The target is an acyl carrier protein from Streptosporangiaceae, or possibly one domain of it.

Target sequence: MQKFTLDDLKRVVGKCLGASEAAELTEESADTPFEKLGLDSLARYEVVTVIQEELRLPIPDDDVDQMATARMVLDYVNGRLAGVAP

Starting nanobody, numbered sequentially along the chain: QVQLQESGGGLVQAGGSLRLSCAASGRTDGRLREGWFRKAPGKEREFVAAINLIRGSTYYADSVKGRFAFSRDNAKNTVYLQMNSLKPEDTAVYYCVAIQRPPGSTSNRDYYEYWGQGTQVTVSS

All structures and binding outcomes here are computed predictions, not measurements.

What happens when R55I in CDR2 is paired with E113S in CDR3? The design is predicted to bind worse. In the template, here the starting design, Arg55 forms a salt bridge with the target's Glu46 and lies against its Lys15 and Cys16, while the binder's Glu113 hydrogen-bonds to the target's Ser41. Isoleucine cannot make a salt bridge, and serine may be too short to replace glutamate, but the variant cannot be placed reliably enough to check.

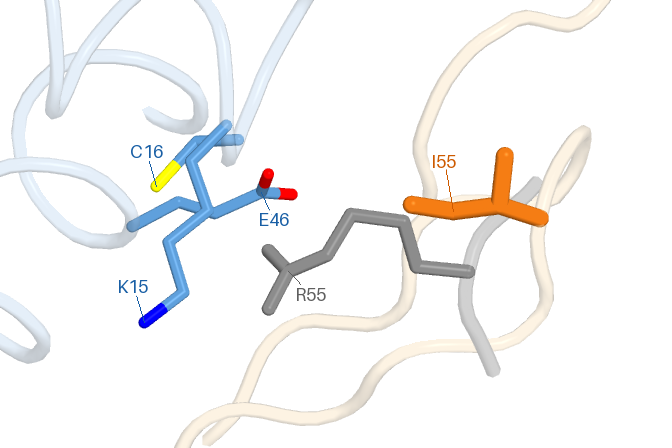
R55I beside the target's Lys15, Cys16 and Glu46, with the old side chain gray, the new one orange and target residues blue. Each close-up shows one of several predicted models, with close polar atoms joined by dashes; the text counts only contacts that most of the models share.

Suppose the next round combines R33N, R55W and I99N? The predicted effect is strongly negative. The binder's Arg33, in CDR1, pairs with the target's Asp40, and both it and Ile99, in CDR3, rest against the target's Leu42. No dependable arrangement emerges for the variant. Removing two positive charges near acidic residues, along with some hydrophobic cover, is a plausible cause.

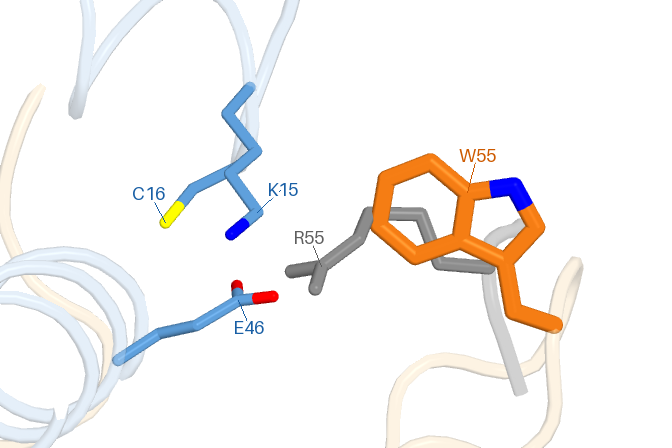
R55W laid onto the template's pose, near the target's Lys15, Cys16 and Glu46.

How does the binder fare with Y59K in CDR2 and R101N in CDR3? Predicted binding is greatly reduced. The template's Tyr59 lies across the target's helical residues Tyr45, Glu46 and Thr49, and its Arg101 forms a salt bridge with the target's Glu21. Lysine lacks the broad ring and asparagine the charge. Either loss could matter, and the new contacts are uncertain.

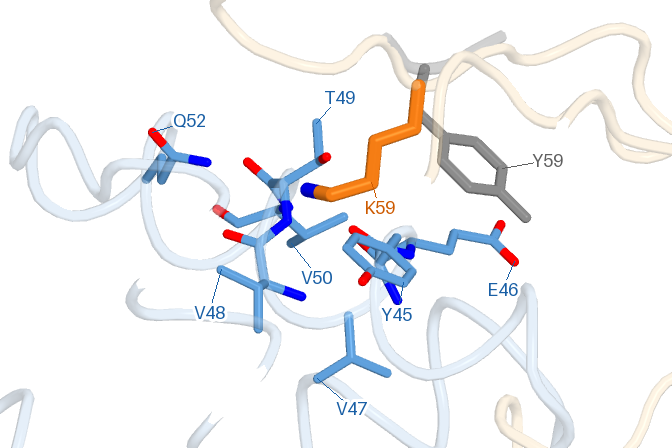
Y59K laid onto the template's pose, by the target's Tyr45, Glu46 and Thr49.

And if Y59K is accompanied by R109Y instead? The modelled interface deteriorates. Besides losing the ring at 59, the binder gives up Arg109, which reaches from CDR3 to touch the target's Leu37 and pair with its Glu24. Again the pose is unreliable. Suspicion falls on the shared lysine, though it never appears alone.

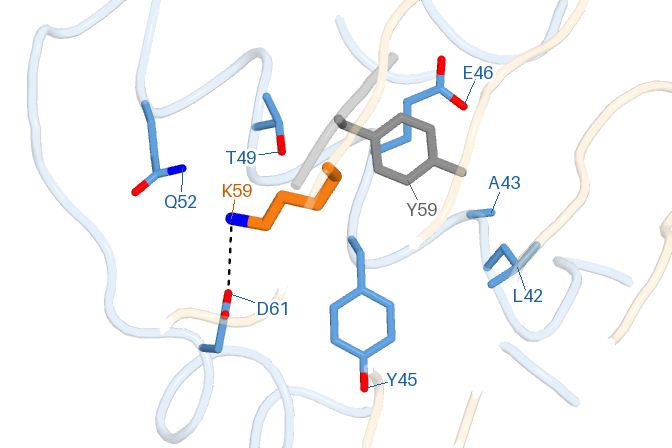
Y59K among the target's Leu42, Tyr45, Glu46 and Thr49.

What comes of enlarging two asparagines, with N52F in CDR2 and N108Q in CDR3? The pair is predicted to be deleterious. The binder's Asn52 hydrogen-bonds to the target's Glu46 and Cys16 backbone, whereas phenylalanine merely leans on Glu46 and Thr49. The binder's Gln108 stays against the target's Ser20, Glu21 and Glu24, but without the asparagine's hydrogen bonds. Added bulk apparently fails to make up for the lost polar contacts.

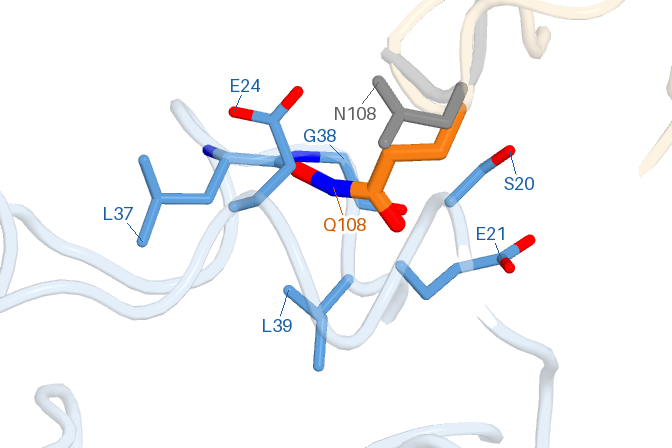
N108Q next to the target's Ser20, Glu21 and Glu24.

Now consider Y59W with R101E: which way does it go? This variant is predicted to bind worse. The binder's Trp59 touches the target's Glu46 and Thr49 but loses Tyr45, and the binder's Phe47 and Ala50 come away from the target's Leu42, suggesting that the larger ring fits poorly. Glu101 finds no lasting partner, as one might expect when an acid replaces an arginine that paired with the target's Glu21.

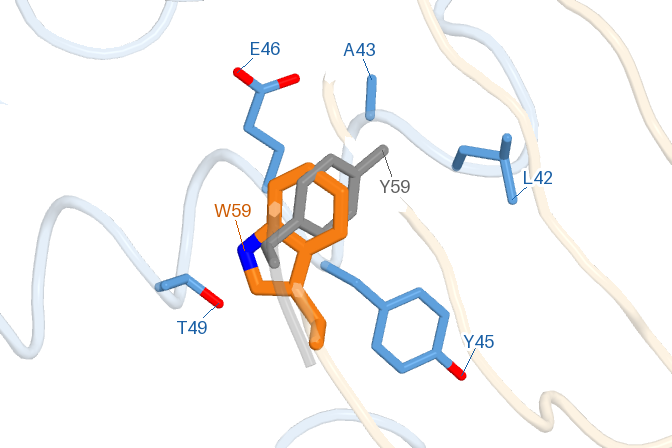
Y59W with the target's Leu42, Tyr45, Glu46 and Thr49.

What if an arginine is gained through Y59R and another given up through R109F? Predicted binding is reduced. The binder's Arg59 is well connected, hydrogen-bonding to the target's Thr49 and Ile59 backbone and pairing with its Asp61. However, Phe109 exchanges the salt bridge to the target's Glu24 for contact with its Ser20, and the binder's Ile99 leaves the target's Leu42. Attractive new bonds at one position do not guarantee a better whole.

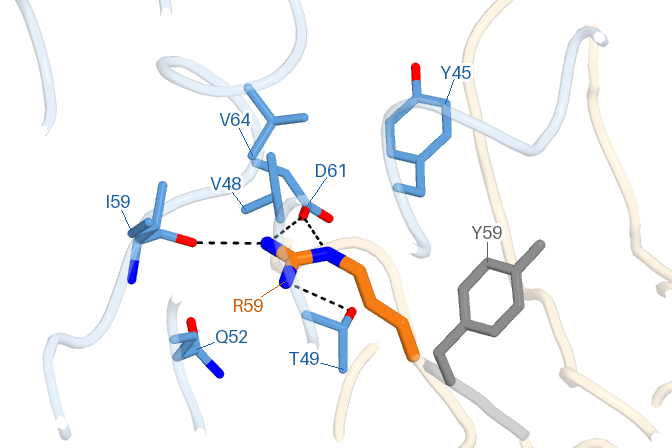
Y59R amid the target's Tyr45, Thr49, Ile59 and Asp61.

Do two small mutations in CDR2, S57T and Y59F, make a difference? The modelled interface improves, and this design becomes the template. The binder's Phe59 keeps a ring against the target's Tyr45 and Glu46 while giving up the hydrogen bond to its Leu42 backbone, so the hydroxyl seems dispensable. Thr57, like the serine before it, only grazes the target's Glu46. The binder's Asn108 gains a hydrogen bond to the target's Ser20, but the contacts do not clearly explain the improvement.

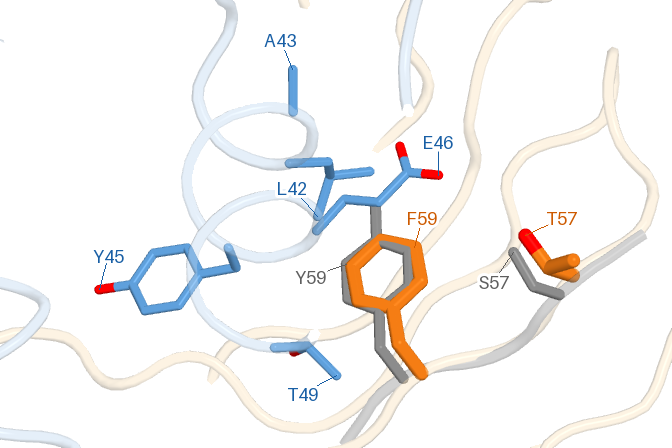
Y59F and S57T near the target's Leu42, Tyr45, Glu46 and Thr49.

What do phenylalanines do in CDR3, as I99F and R109F? They are predicted to be highly deleterious together. The binder's Phe99 meets the target's Asp40 and Leu42 as isoleucine does, and Phe109 touches the target's Glu24 but cannot form a salt bridge. The binder's Glu113 also loses its hydrogen bonds to the target's Ser41, perhaps because the rings displace the loop.

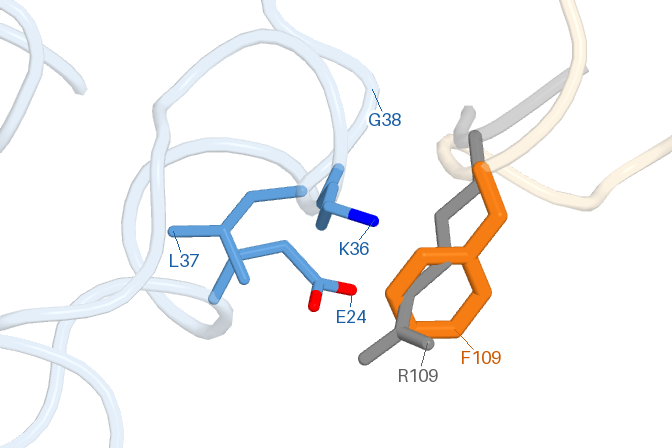
R109F beside the target's Glu24, Lys36, Leu37 and Gly38.

Where do N52S and I54R in CDR2, together with Y111H in CDR3, take the design? It is predicted to bind better, and all three are carried forward. The binder's Ile54 has no consistent partner, but Arg54 stretches along the target's Cys16, Leu17 and Gly18 and hydrogen-bonds to its Gly14 backbone. Ser52 keeps the bond to the target's Glu46, which now also pairs with the binder's Arg33. His111 retains contact with the target's Gly38 and Asp40 and adds a hydrogen bond to the Gly38 backbone. Any of these could contribute.

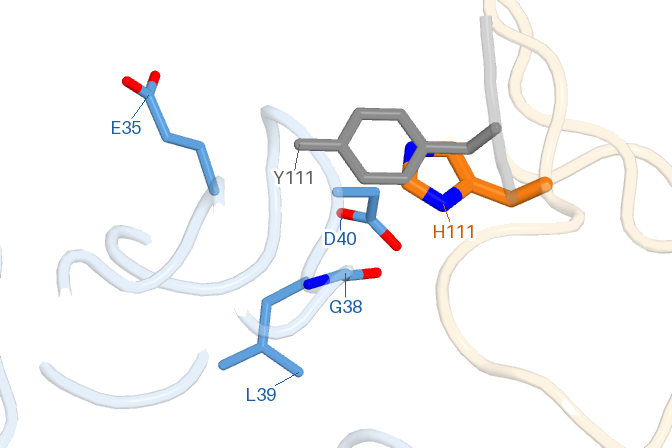
Y111H against the target's Gly38, Leu39 and Asp40.

What follows from exchanging the neighbouring arginines through R54T and R55Y? Predicted binding is sharply reduced. The binder's Thr54 just brushes the target's Leu17 and loses the bond to its Gly14. Tyr55 lies against the target's Lys15 and Cys16, giving up contact with Val50 and the salt bridge to Glu46. Both reach and charge probably count here.

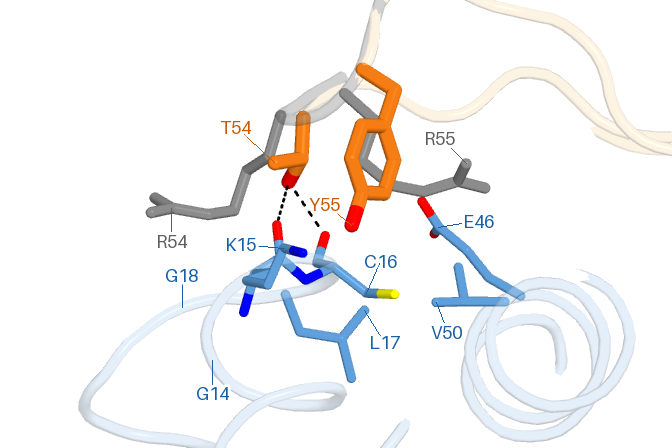
R55Y and R54T by the target's Gly14 to Gly18, Glu46 and Val50.

How about R33H in CDR1 with R54Y in CDR2? The design is predicted to bind much worse. In the template, Arg33 bridges the target's Asp40 and Glu46, and Arg54 follows its Cys16 to Gly18. Histidine is shorter and mostly uncharged, and tyrosine is less flexible than arginine. With no trustworthy pose for the variant, this round cannot tell their effects apart.

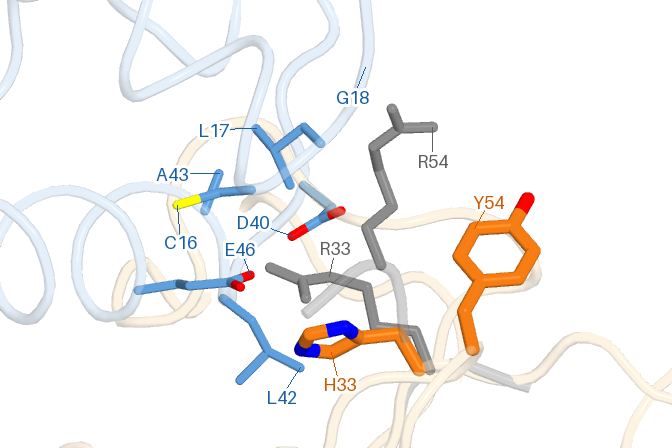
R54Y and R33H laid onto the template's pose, near the target's Cys16 to Gly18, Asp40 and Glu46.

What does R55I do in this template, alongside N108H? The modelled interface deteriorates markedly. The binder's His108 meets the target's Leu17 and hydrogen-bonds to its Glu21. Yet Ile55 only skims the target's Lys15 and Glu46, with no salt bridge, and the binder's Arg54 slips off the target's Cys16 and Gly18. As in the first round, losing Arg55 is a likely cost.

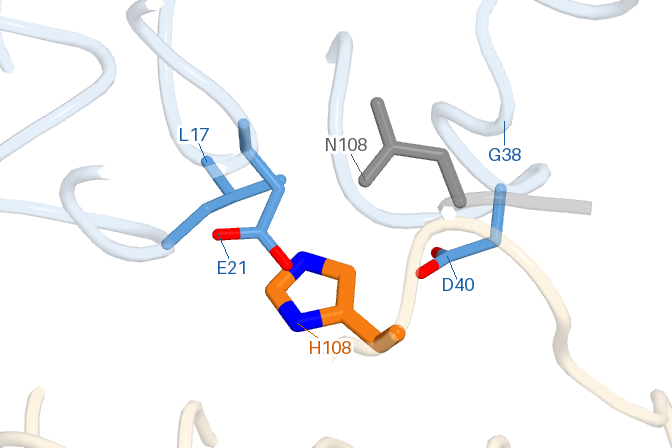
N108H with the target's Leu17, Glu21, Gly38 and Asp40, the old binder laid onto the new pose.

Take A50L in CDR2 with R101K and N108G in CDR3: what should we expect? The predicted effect is strongly negative. The binder's Leu50 extends beyond the target's Leu42 to Tyr45 and Glu46, but the binder's Arg33 and Phe47 lose Leu42, which suggests crowding. Lys101 keeps the salt bridge to the target's Glu21 and drops the one to Asp40. Gly108 has only faint contact where asparagine rested against the target's Glu21 and Gly38.

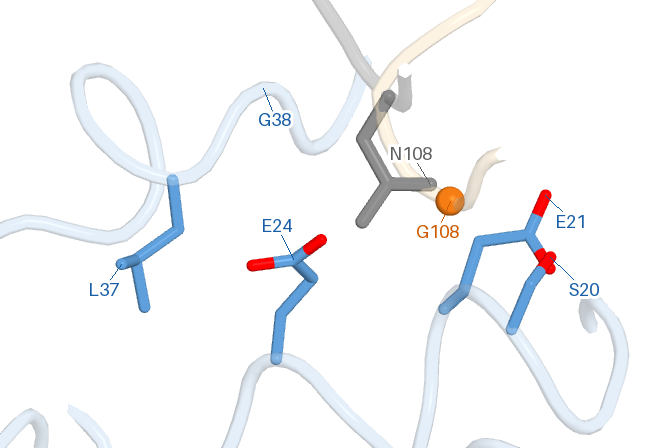
N108G near the target's Ser20, Glu21, Glu24 and Gly38.

And when N108G comes with V97I, also in CDR3? Predicted binding is improved, and both mutations join the template. The binder's Ile97 touches the target's Leu42 as valine does, and its extra carbon may fill the space more snugly. Gly108 again makes little contact, so the asparagine appears unnecessary. That points to A50L or R101K as the previous round's problem, without showing which mutation helps here.

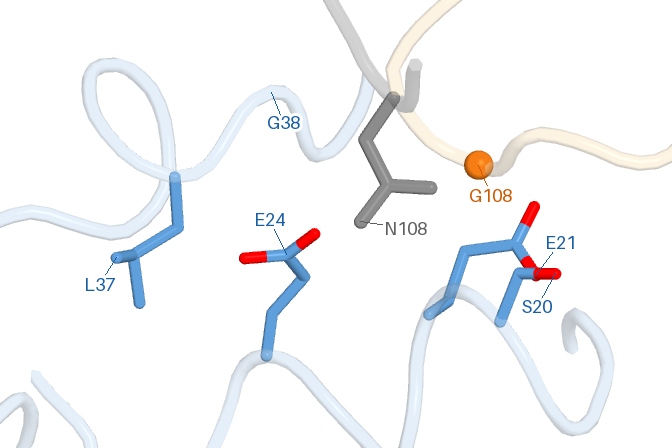
N108G alongside the target's Ser20, Glu21 and Gly38.

What is the result of R54S, R55K and F59Y, all in CDR2? The combination is predicted to be very deleterious. The binder's Ser54 loses the bond to the target's Gly14, and Lys55 pairs with the target's Glu53 instead of Glu46, leaving Lys15 and Val50 behind. Tyr59 still meets the target's Tyr45 and Glu46. Since the starting design accommodates that tyrosine, the lost arginines are the likelier cause, even with a positive charge kept at 55.

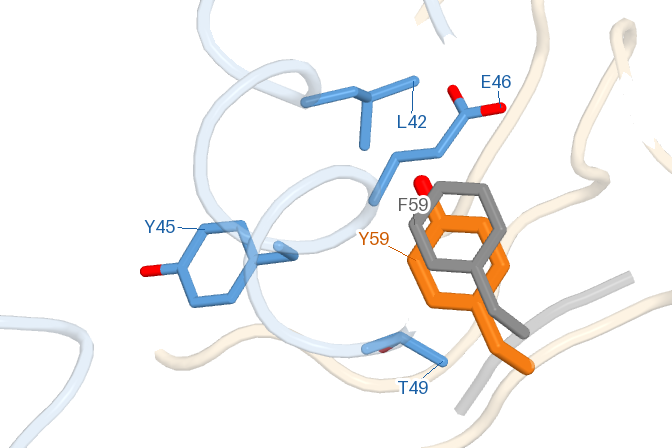
F59Y facing the target's Leu42, Tyr45, Glu46 and Thr49.

How does R33H behave with its neighbour mutated by L32I? Predicted binding is essentially unchanged, and the template stays. The binder's His33 replaces the salt bridges to the target's Asp40 and Glu46 with hydrogen bonds and keeps contact with its Leu42. Ile32 comes only lightly against the target's Leu17 and Asp40, where leucine has no regular contact. Histidine can evidently serve here, which casts suspicion on R54Y in the earlier pairing.

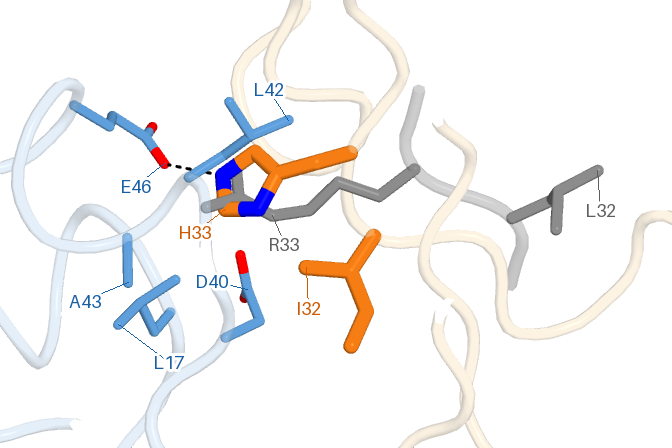
R33H and L32I with the target's Leu17, Asp40, Leu42 and Glu46.

What if R33H is joined by P102L and T106R in CDR3? The design is predicted to bind far worse, so the template is kept. The binder's His33 still bonds to the target's Asp40 and Glu46. Leu102, like the proline, finds no stable partner, and Arg106 loses the bond from the threonine's backbone to the target's Ser20. The pose shifts, and the binder's Ser52 and Arg54 lose hydrogen bonds too. Removing a stiffening proline may reshape the loop, though T106R could equally be responsible.

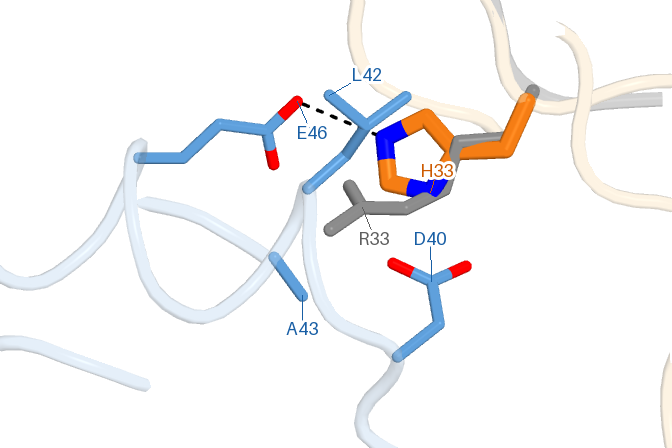
R33H by the target's Asp40, Leu42, Ala43 and Glu46, the old binder laid onto the new pose.

The best design overall carries N52S, I54R, S57T, Y59F, V97I, N108G and Y111H. It is confidently modelled and predicted to bind far better than the start.

Final sequence: QVQLQESGGGLVQAGGSLRLSCAASGRTDGRLREGWFRKAPGKEREFVAAISLRRGTTFYADSVKGRFAFSRDNAKNTVYLQMNSLKPEDTAVYYCIAIQRPPGSTSGRDHYEYWGQGTQVTVSS

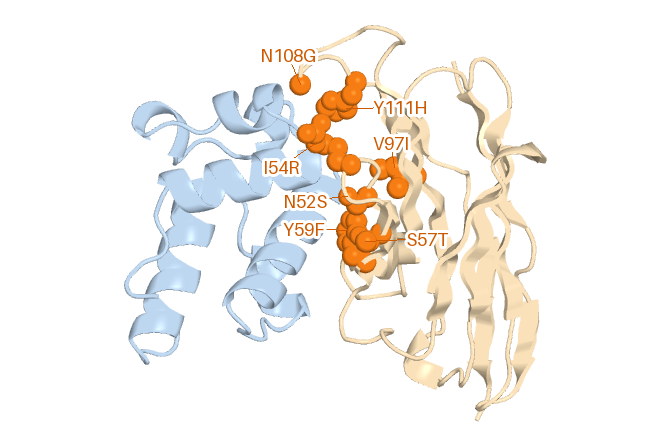
The final complex, with the target pale blue, the binder pale orange and the side chains that differ from the start as orange spheres.

So what does this target want? The predictions favor hydrophobic cover for its Leu42, supplied by the binder's Phe37, Phe47, Ala50, Ile97 and Ile99, and a phenylalanine at binder position 59 against the target's Tyr45, Glu46 and Thr49.

Around that core, they favor arginines: the binder's Arg55 for the target's Glu46, Arg101 for its Glu21, Arg109 for its Glu24, and Arg54 along its Gly14 to Gly18. Binder position 33 seems to need a hydrogen-bond donor for the target's Asp40 and Glu46, either arginine or histidine. The binder's Ser52, His111 and Glu113 add hydrogen bonds to the target's Glu46, Gly38 and Ser41 respectively, while position 108 can do without a side chain.

Because mutations always come in groups, the cautions are inferences. The predictions argue against replacing the arginines at binder positions 54, 55, 101 and 109, adding bulk at 50, 52 or 99, putting tryptophan or a charged residue at 59, and disturbing Pro102 and Thr106 together.